User: The target is a bacterial aspartyl protease: MIQGRFGEEDELFLEVELIAENGLELPVDALLDTGFSGWLAMDSQDLEALDWTYVKQEKMRTAKGEFDFEIYVGKVRIEYLEFDIPVHVGDGVPEILIGRQWLKTRRLVVDMSADILTLEAS

The starting design is a 70-residue minibinder: QIKQIAKYLKFILRQLIKRNRRRGGSKKLLKRYIELLEELEKASKKGDDKELKKQIRKVEKFLEKVKKQQ

Predicted complex (target, then binder):
Amino acid sequence: MIQGRFGEEDELFLEVELIAENGLELPVDALLDTGFSGWLAMDSQDLEALDWTYVKQEKMRTAKGEFDFEIYVGKVRIEYLEFDIPVHVGDGVPEILIGRQWLKTRRLVVDMSADILTLEAS
Amino acid sequence: QIKQIAKYLKFILRQLIKRNRRRGGSKKLLKRYIELLEELEKASKKGDDKELKKQIRKVEKFLEKVKKQQ
């Protein structure tokens, strides 16, 4: 079970560990974004230290038009489990995002009145 | 070796800056993170290993100090 924090605009922040190609573990605050259909997204500057392997380029349509994203294979630890996942990398991504793929196997609990934000295996 | 350490420290500083801005944290601390990141980035672009080592140690010392105060 991961305990999260609400941001000042009620954002859903969860701490996860990114695992660089050389094995270095990097704890980060990730924004849970249910509008993102993938696993993990980040800005290209954040990728520099991770040295993850490039896979391909994809185009995604947004309300502002088509944007190019690069796909890498990255490694993340959630709780005590490690996952090799596709990572969306773009320019101008202001937060490290975790998306809906995680919710296929995990229960998200959000109760702002009780100050509860958790993500747990289900 | 030292180039990889610099990449790691820049990553850490970027995450600390994001966290400080989100939480309305100390503006003095935020300014210091930004200054350290800018100097480390400048040293990285120059390719001057001596200057890069100097900036790495400066960042490491500061982060260690911040850690001890928590």

Where do they meet?

Advisor: The binder's first helix lies along a hydrophobic patch that includes target Leu24, Leu26, Val28 and Ala49. Basic side chains on that helix and the following loop pair with target Glu15, Asp29, Asp46, Glu48 and Glu95. All structures and outcomes here are computed predictions, unverified by measurement.

User: Is the binder substitution p.Phe11Tyr affinity-enhancing, affinity-reducing or neutral?

Advisor: Strongly affinity-reducing, as predicted. In helix 1, binder Phe11 rests against target Leu26, Val28, Asp46 and Ala49. Tyrosine yields no reliable pose, perhaps because its hydroxyl is costly to bury. The starting design remains the parent, on which candidates are built.

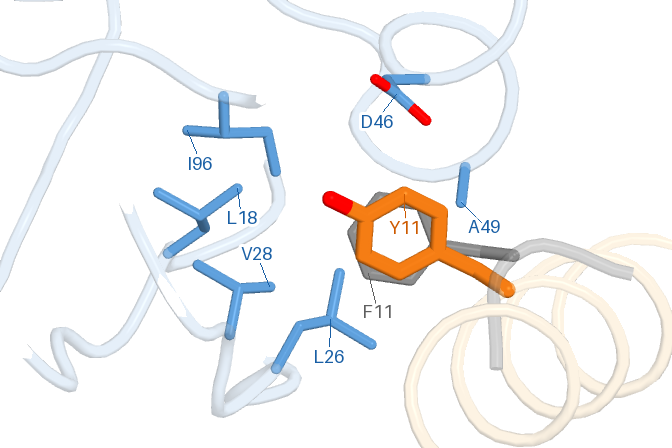
Binder p.Phe11Tyr, with the old side chain gray, the new one orange, and target residues including Leu26, Val28 and Asp46 blue. Each close-up shows one of several predicted models, with close polar atoms joined by dashes; the text follows the consensus of the predictions, so the two can differ.

User: Is p.Gln15Thr predicted to improve on the parent?

Advisor: No, it is a step backward. Binder Gln15, in helix 1, touches target Val28 and hydrogen-bonds to Asp46. Threonine makes no lasting contact, probably because it is too short.

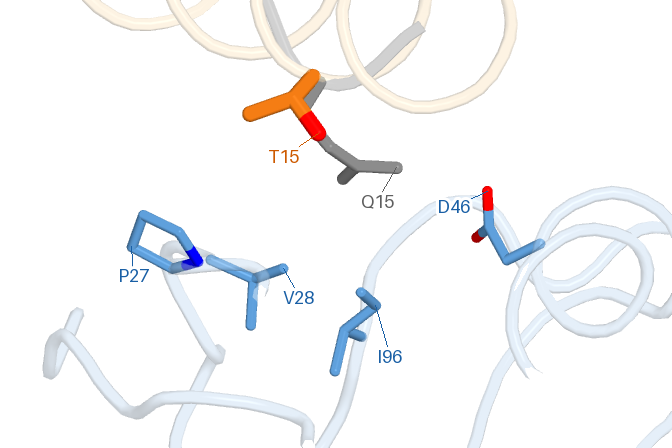
Binder p.Gln15Thr with target Val28 and Asp46.

User: Can p.Lys7Met be regarded as beneficial?

Advisor: No, it is predicted to be inconsequential. Either side chain lies against target Glu48 and Ala49, suggesting that this helix 1 position does not need its charge.

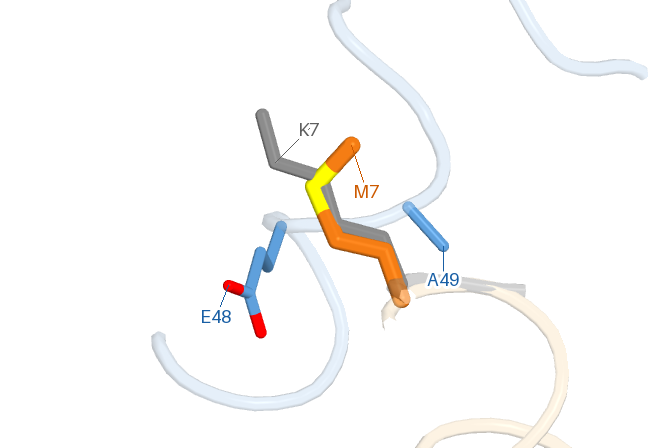
Binder p.Lys7Met with target Glu48 and Ala49.

User: Classify p.Phe11Met + p.Arg14Tyr + p.Arg22Lys.

Advisor: Sharply affinity-reducing in the model. Besides replacing the Phe11 ring, it alters binder Arg14 in helix 1, which pairs with target Glu48, and binder Arg22 in the loop, which pairs with target Asp29 and Glu95. No dependable pose emerges, and the blame cannot be apportioned.

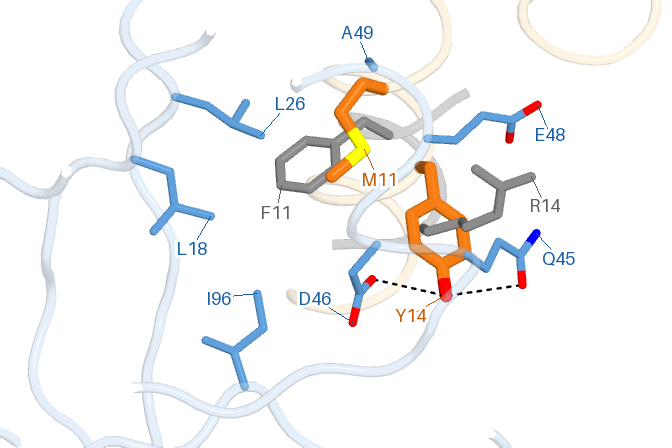
Binder p.Phe11Met + p.Arg14Tyr with target Leu26, Gln45, Asp46 and Glu48.

User: Does p.Gln15Asn + p.Arg19Lys + p.Ile56Val improve on the parent?

Advisor: No, a step backward is predicted. Binder Asn15 loses the hydrogen bond to target Asp46, and Lys19, in helix 1, loses arginine's salt bridges to target Glu15 and Asp29. Binder Arg14 also releases target Glu48, while position 56, in helix 3, stays off the interface. Shorter side chains may loosen this polar network.

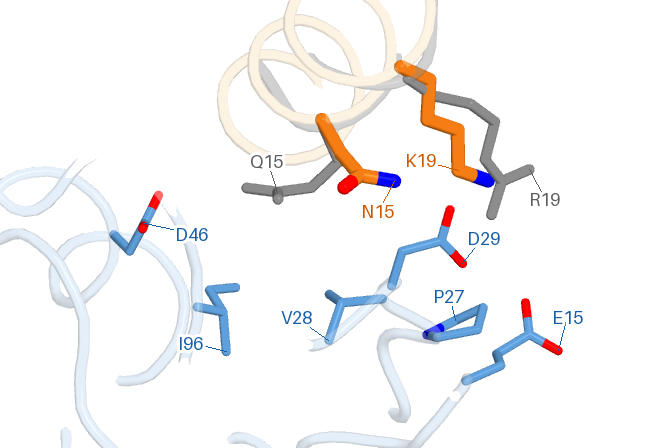
Binder p.Gln15Asn + p.Arg19Lys with target Glu15, Asp29 and Asp46.

User: Is p.Gln4Tyr + p.Arg14Thr + p.Arg22Ile beneficial?

Advisor: No, it is predicted to be highly detrimental, with no trustworthy pose. Binder Gln4, in helix 1, only grazes target Asn22 and Ala49, whereas both arginines form salt bridges. Losing their charges is a plausible cause, though not an isolated one.

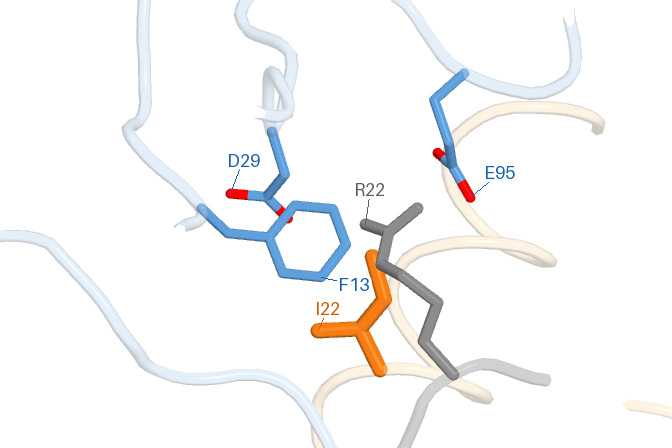
Binder p.Arg22Ile with target Phe13, Asp29 and Glu95.

User: How does p.Gln15His classify?

Advisor: Neutral for predicted affinity, so the parent stays. Histidine keeps the hydrogen bond to target Asp46 and touches Ile96 as well as Val28. Nearby salt bridges rearrange, with binder Arg14 moving from target Glu48 to Asp46 and binder Lys18 releasing that aspartate. Gains and losses may cancel.

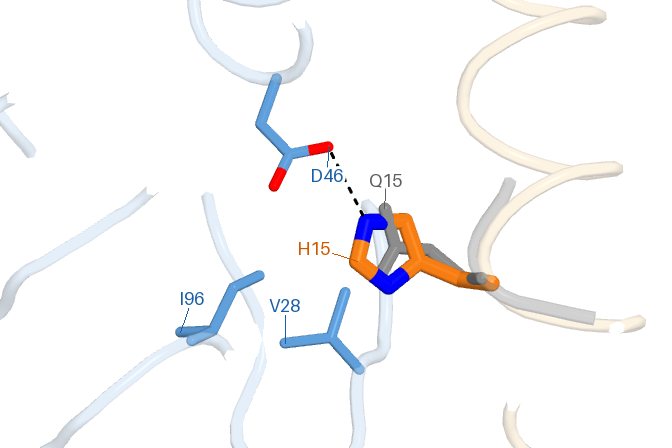
Binder p.Gln15His with target Val28, Asp46 and Ile96.

User: Is p.Arg22Met + p.Gly24Ile an improvement?

Advisor: No, it is modelled as a setback. Binder Met22 only brushes target Glu8, giving up arginine's contact with Phe13 and its salt bridges to Asp29 and Glu95. Binder Ile24 loses glycine's faint touch on target Glu8. Lost charge or a stiffer loop could be responsible.

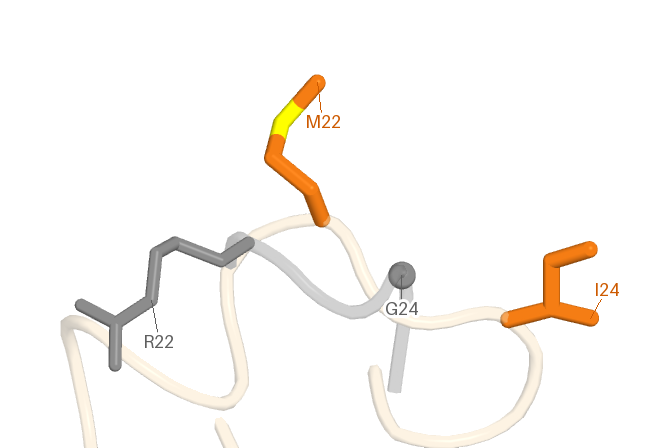
Binder p.Arg22Met + p.Gly24Ile, with the old binder overlaid on the new pose and no target residue near enough to draw.

User: Does p.Gln15Ala + p.Arg23Lys benefit engagement of the target?

Advisor: No, it is expected to be detrimental. Binder Ala15 no longer reaches target Val28 or Asp46. In the binder's loop, Lys23 escapes arginine's proximity to the like-charged target Arg5 and skims Glu8, but any relief seems insufficient.

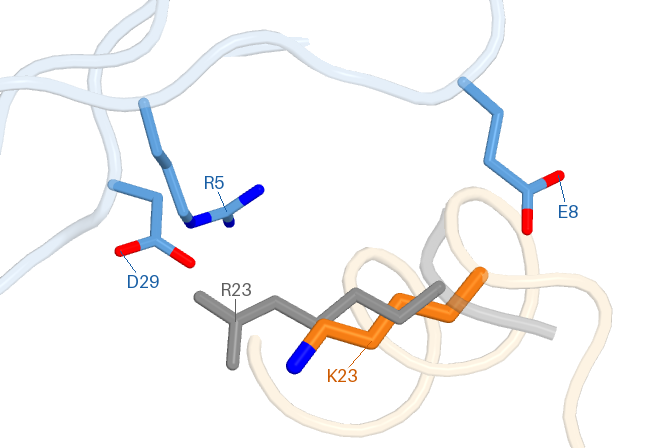
Binder p.Arg23Lys with target Arg5, Glu8 and Asp29.

User: Classify p.Tyr8Thr.

Advisor: Affinity-enhancing by prediction, and this candidate becomes the parent. In helix 1, binder Tyr8 lies against target Leu24 and Leu26, while threonine keeps only Leu24. The contacts do not explain the gain, though a smaller side chain may let the helix settle better.

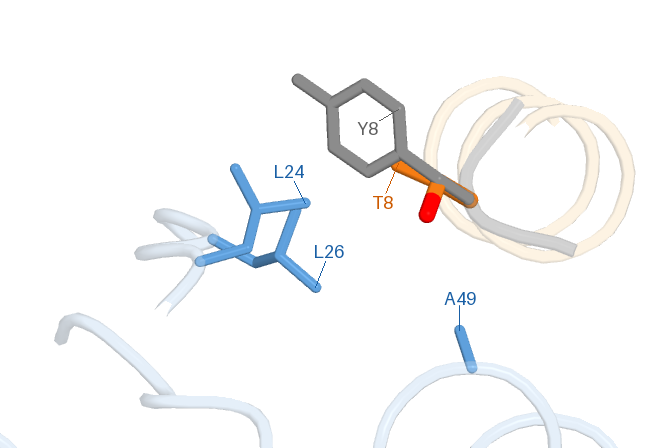
Binder p.Tyr8Thr with target Leu24, Leu26 and Ala49.

User: Is p.Arg19Lys + p.Glu41Lys predicted to improve on that parent?

Advisor: Yes, it is an improvement, and both substitutions carry forward. Binder Lys19 gives up the bridges to target Glu15 and Asp29, but binder Lys41, in helix 2, gains a hydrogen bond to target Gln45. Binder Arg14 now bonds with target Asp43, Gln45 and Asp46. Reversing a negative charge near this acidic stretch plausibly helps, although its share is not isolated.

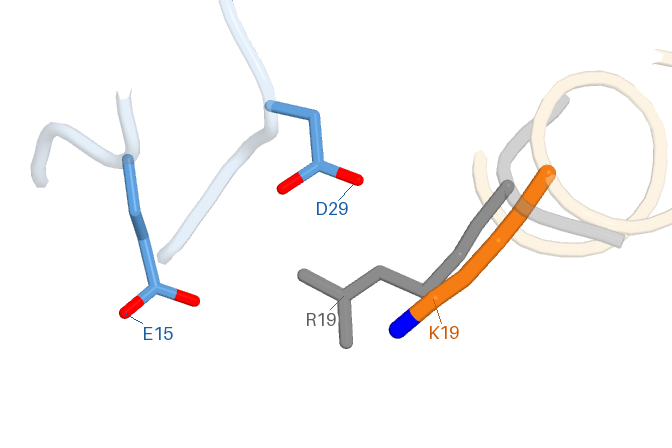
Binder p.Arg19Lys with target Glu15 and Asp29.

User: Can p.Lys10Arg + p.Gln15His + p.Lys68Ala be considered beneficial?

Advisor: No, the model finds it detrimental. Binder Arg10, in helix 1, retains the bridge to target Glu48, histidine again adds target Ile96, and binder position 68, in helix 3, stays clear. Despite gains elsewhere, binder Gln4 and Lys7 lose their hold on target Ala49, and binder Arg14 loses target Asp43. The contacts single out no cause.

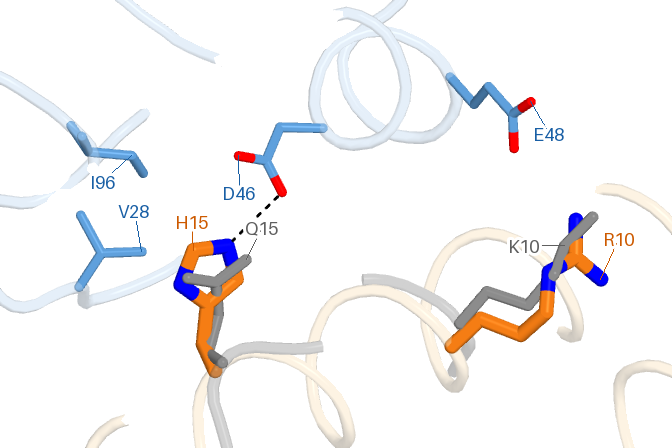
Binder p.Lys10Arg + p.Gln15His with target Val28, Asp46, Glu48 and Ile96.

User: How does p.Phe11Tyr classify on the current parent?

Advisor: As affinity-reducing, in the prediction. This time it has a pose, in which tyrosine gains target Ile96 but loses phenylalanine's contacts with target Leu18 and Val28. The hydroxyl may keep the ring from seating in the hydrophobic patch.

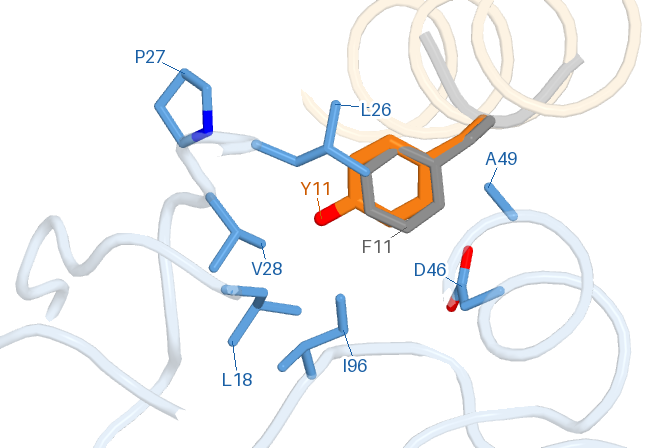
Binder p.Phe11Tyr with target Leu18, Leu26, Val28 and Ile96.

User: Is p.Lys19Arg + p.Asn20His an improvement?

Advisor: No, it is predicted to be roughly equal. Binder Arg19 restores a salt bridge to target Asp29, while neighbouring binder position 20 stays out of contact. That bridge appears to add little, perhaps because water competes for the charges.

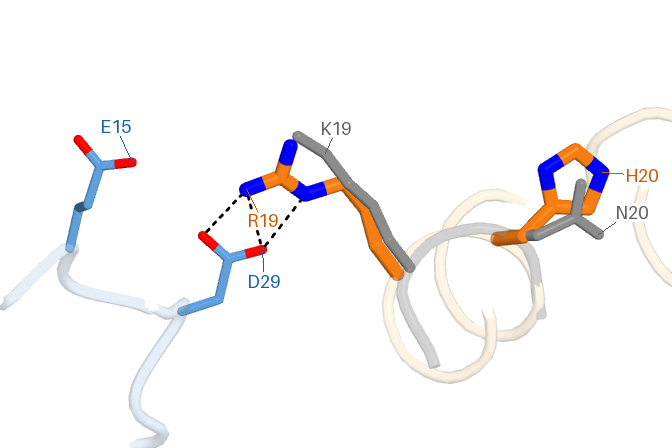
Binder p.Lys19Arg + p.Asn20His with target Glu15 and Asp29.

User: Is p.Glu51Lys beneficial?

Advisor: No, it is computed to be inconsequential. Neither residue at this helix 3 position holds a contact with the target, so added positive charge seems not to help merely by being present.

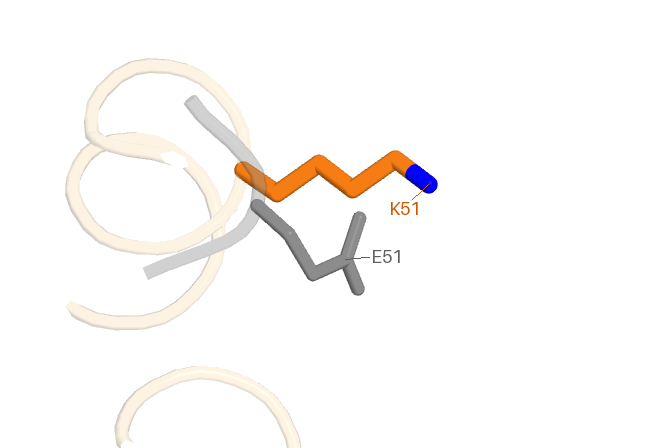
Binder p.Glu51Lys, with no target residue close enough to show.

User: Classify p.Lys10Tyr + p.Arg23Lys + p.Leu37Ala.

Advisor: Affinity-enhancing in the model, making it the new parent. Binder Tyr10 only grazes target Gln45, and lysine's bridge to target Glu48 passes to binder Lys41, which drops its hydrogen bond. Binder Lys23 leaves target Arg5 for Glu8 and Glu9, though binder Arg22 now nears that arginine. Binder position 37, in helix 2, remains off the interface. Better charge matching may contribute, but the credit belongs to the set.

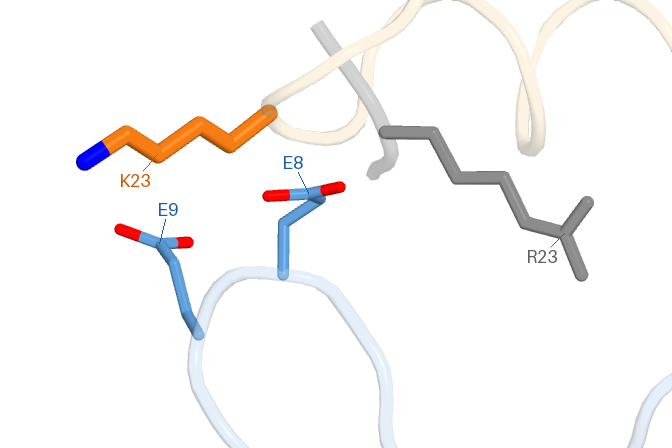
Binder p.Arg23Lys with target Glu8 and Glu9, the old binder overlaid on the new pose.

User: Does p.Tyr10Phe + p.Arg14Ile improve on this parent?

Advisor: No, a step backward is expected. Binder position 10 stays peripheral, while Ile14 cannot reproduce arginine's salt bridges to target Asp43 and Asp46 or its hydrogen bond to Gln45. That loss is the likelier cause, though the substitutions come together.

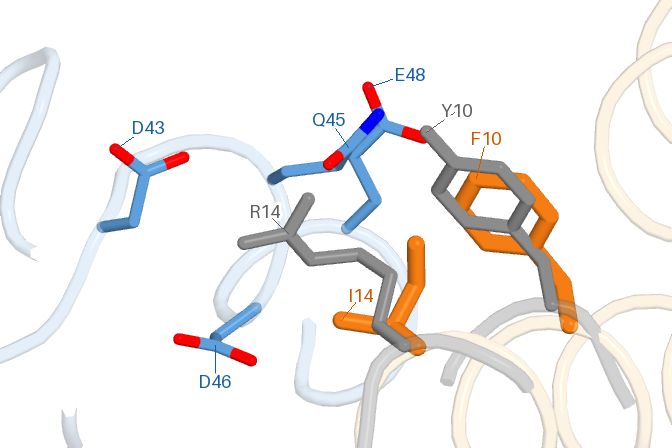
Binder p.Tyr10Phe + p.Arg14Ile with target Asp43, Gln45, Asp46 and Glu48.

User: Can p.Phe11Leu + p.Arg14Glu + p.Gly24Ser be regarded as beneficial?

Advisor: No, it is predicted to be severely detrimental, and no convincing pose forms. The binder loses its ring against the hydrophobic patch, places an acid where arginine pairs with target Asp43 and Asp46, and gives up a flexible loop glycine. Any of these could contribute.

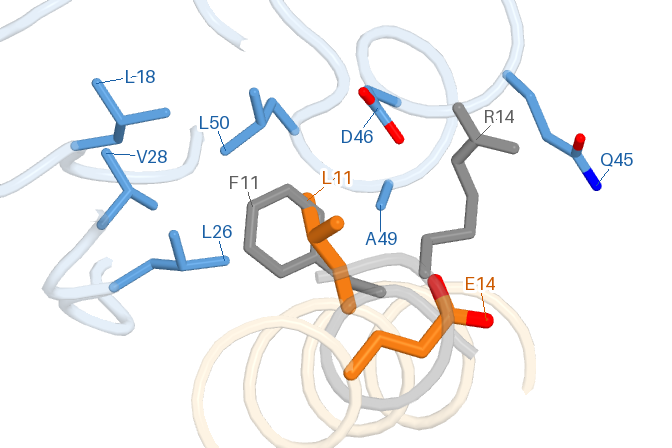
Binder p.Phe11Leu + p.Arg14Glu with target Leu18, Leu26, Val28, Gln45 and Asp46.

User: How does p.Thr8Val classify?

Advisor: Neutral for modelled affinity, so threonine stays. The similarly shaped valine also rests on target Leu24, suggesting that size matters more here than the hydroxyl.

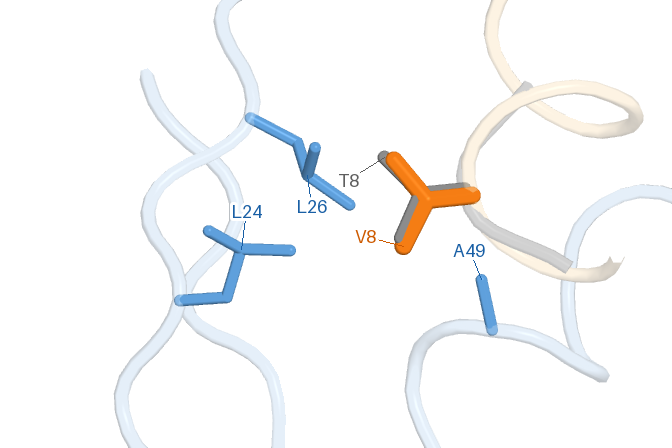
Binder p.Thr8Val with target Leu24, Leu26 and Ala49.

User: Which design is best overall?

Advisor: The one carrying p.Tyr8Thr + p.Lys10Tyr + p.Arg19Lys + p.Arg23Lys + p.Leu37Ala + p.Glu41Lys. It is predicted to be far better than the start, with a confidently modelled interface. Its sequence is: QIKQIAKTLYFILRQLIKKNRRKGGSKKLLKRYIELAEELKKASKKGDDKELKKQIRKVEKFLEKVKKQQ

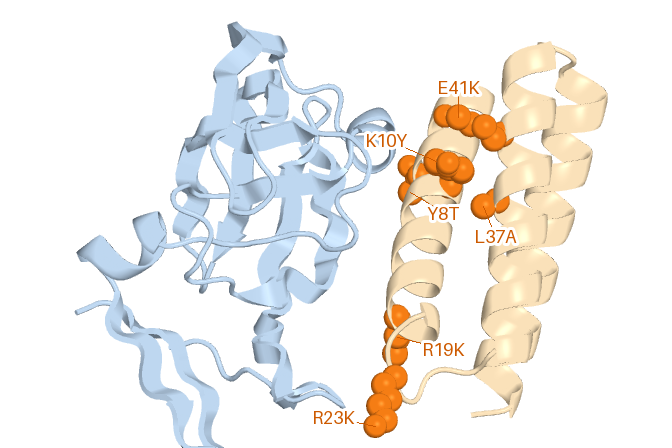
The final complex, with the target pale blue, the binder pale orange, and side chains that differ from the start as orange spheres.

User: What does this target want from a binder?

Advisor: The predictions favor a helix with a hydrophobic anchor and positive charges facing the target's acids. Binder Phe11 supplies the anchor, against target Leu18, Leu26, Val28 and Ala49. Binder position 8 suits a compact threonine or valine against target Leu24. Binder position 15 needs the reach to hydrogen-bond with target Asp46, as glutamine does, with histidine comparable as a lone substitution.

Around that core, binder Arg14 and Lys18 meet target Asp46, with the arginine also reaching Asp43. Binder Arg22 pairs with target Asp29 and Glu95, binder Lys41 pairs with target Glu48, and binder Lys23 lies against target Glu8 and Glu9. Support for these comes from contacts and combined substitutions, so their individual worth is less certain. Binder positions 7, 19 and 51 appear more tolerant.

The predictions argue against tyrosine at binder position 8 or 11, short side chains at 15, and combinations that remove Phe11, Arg14 or Arg22.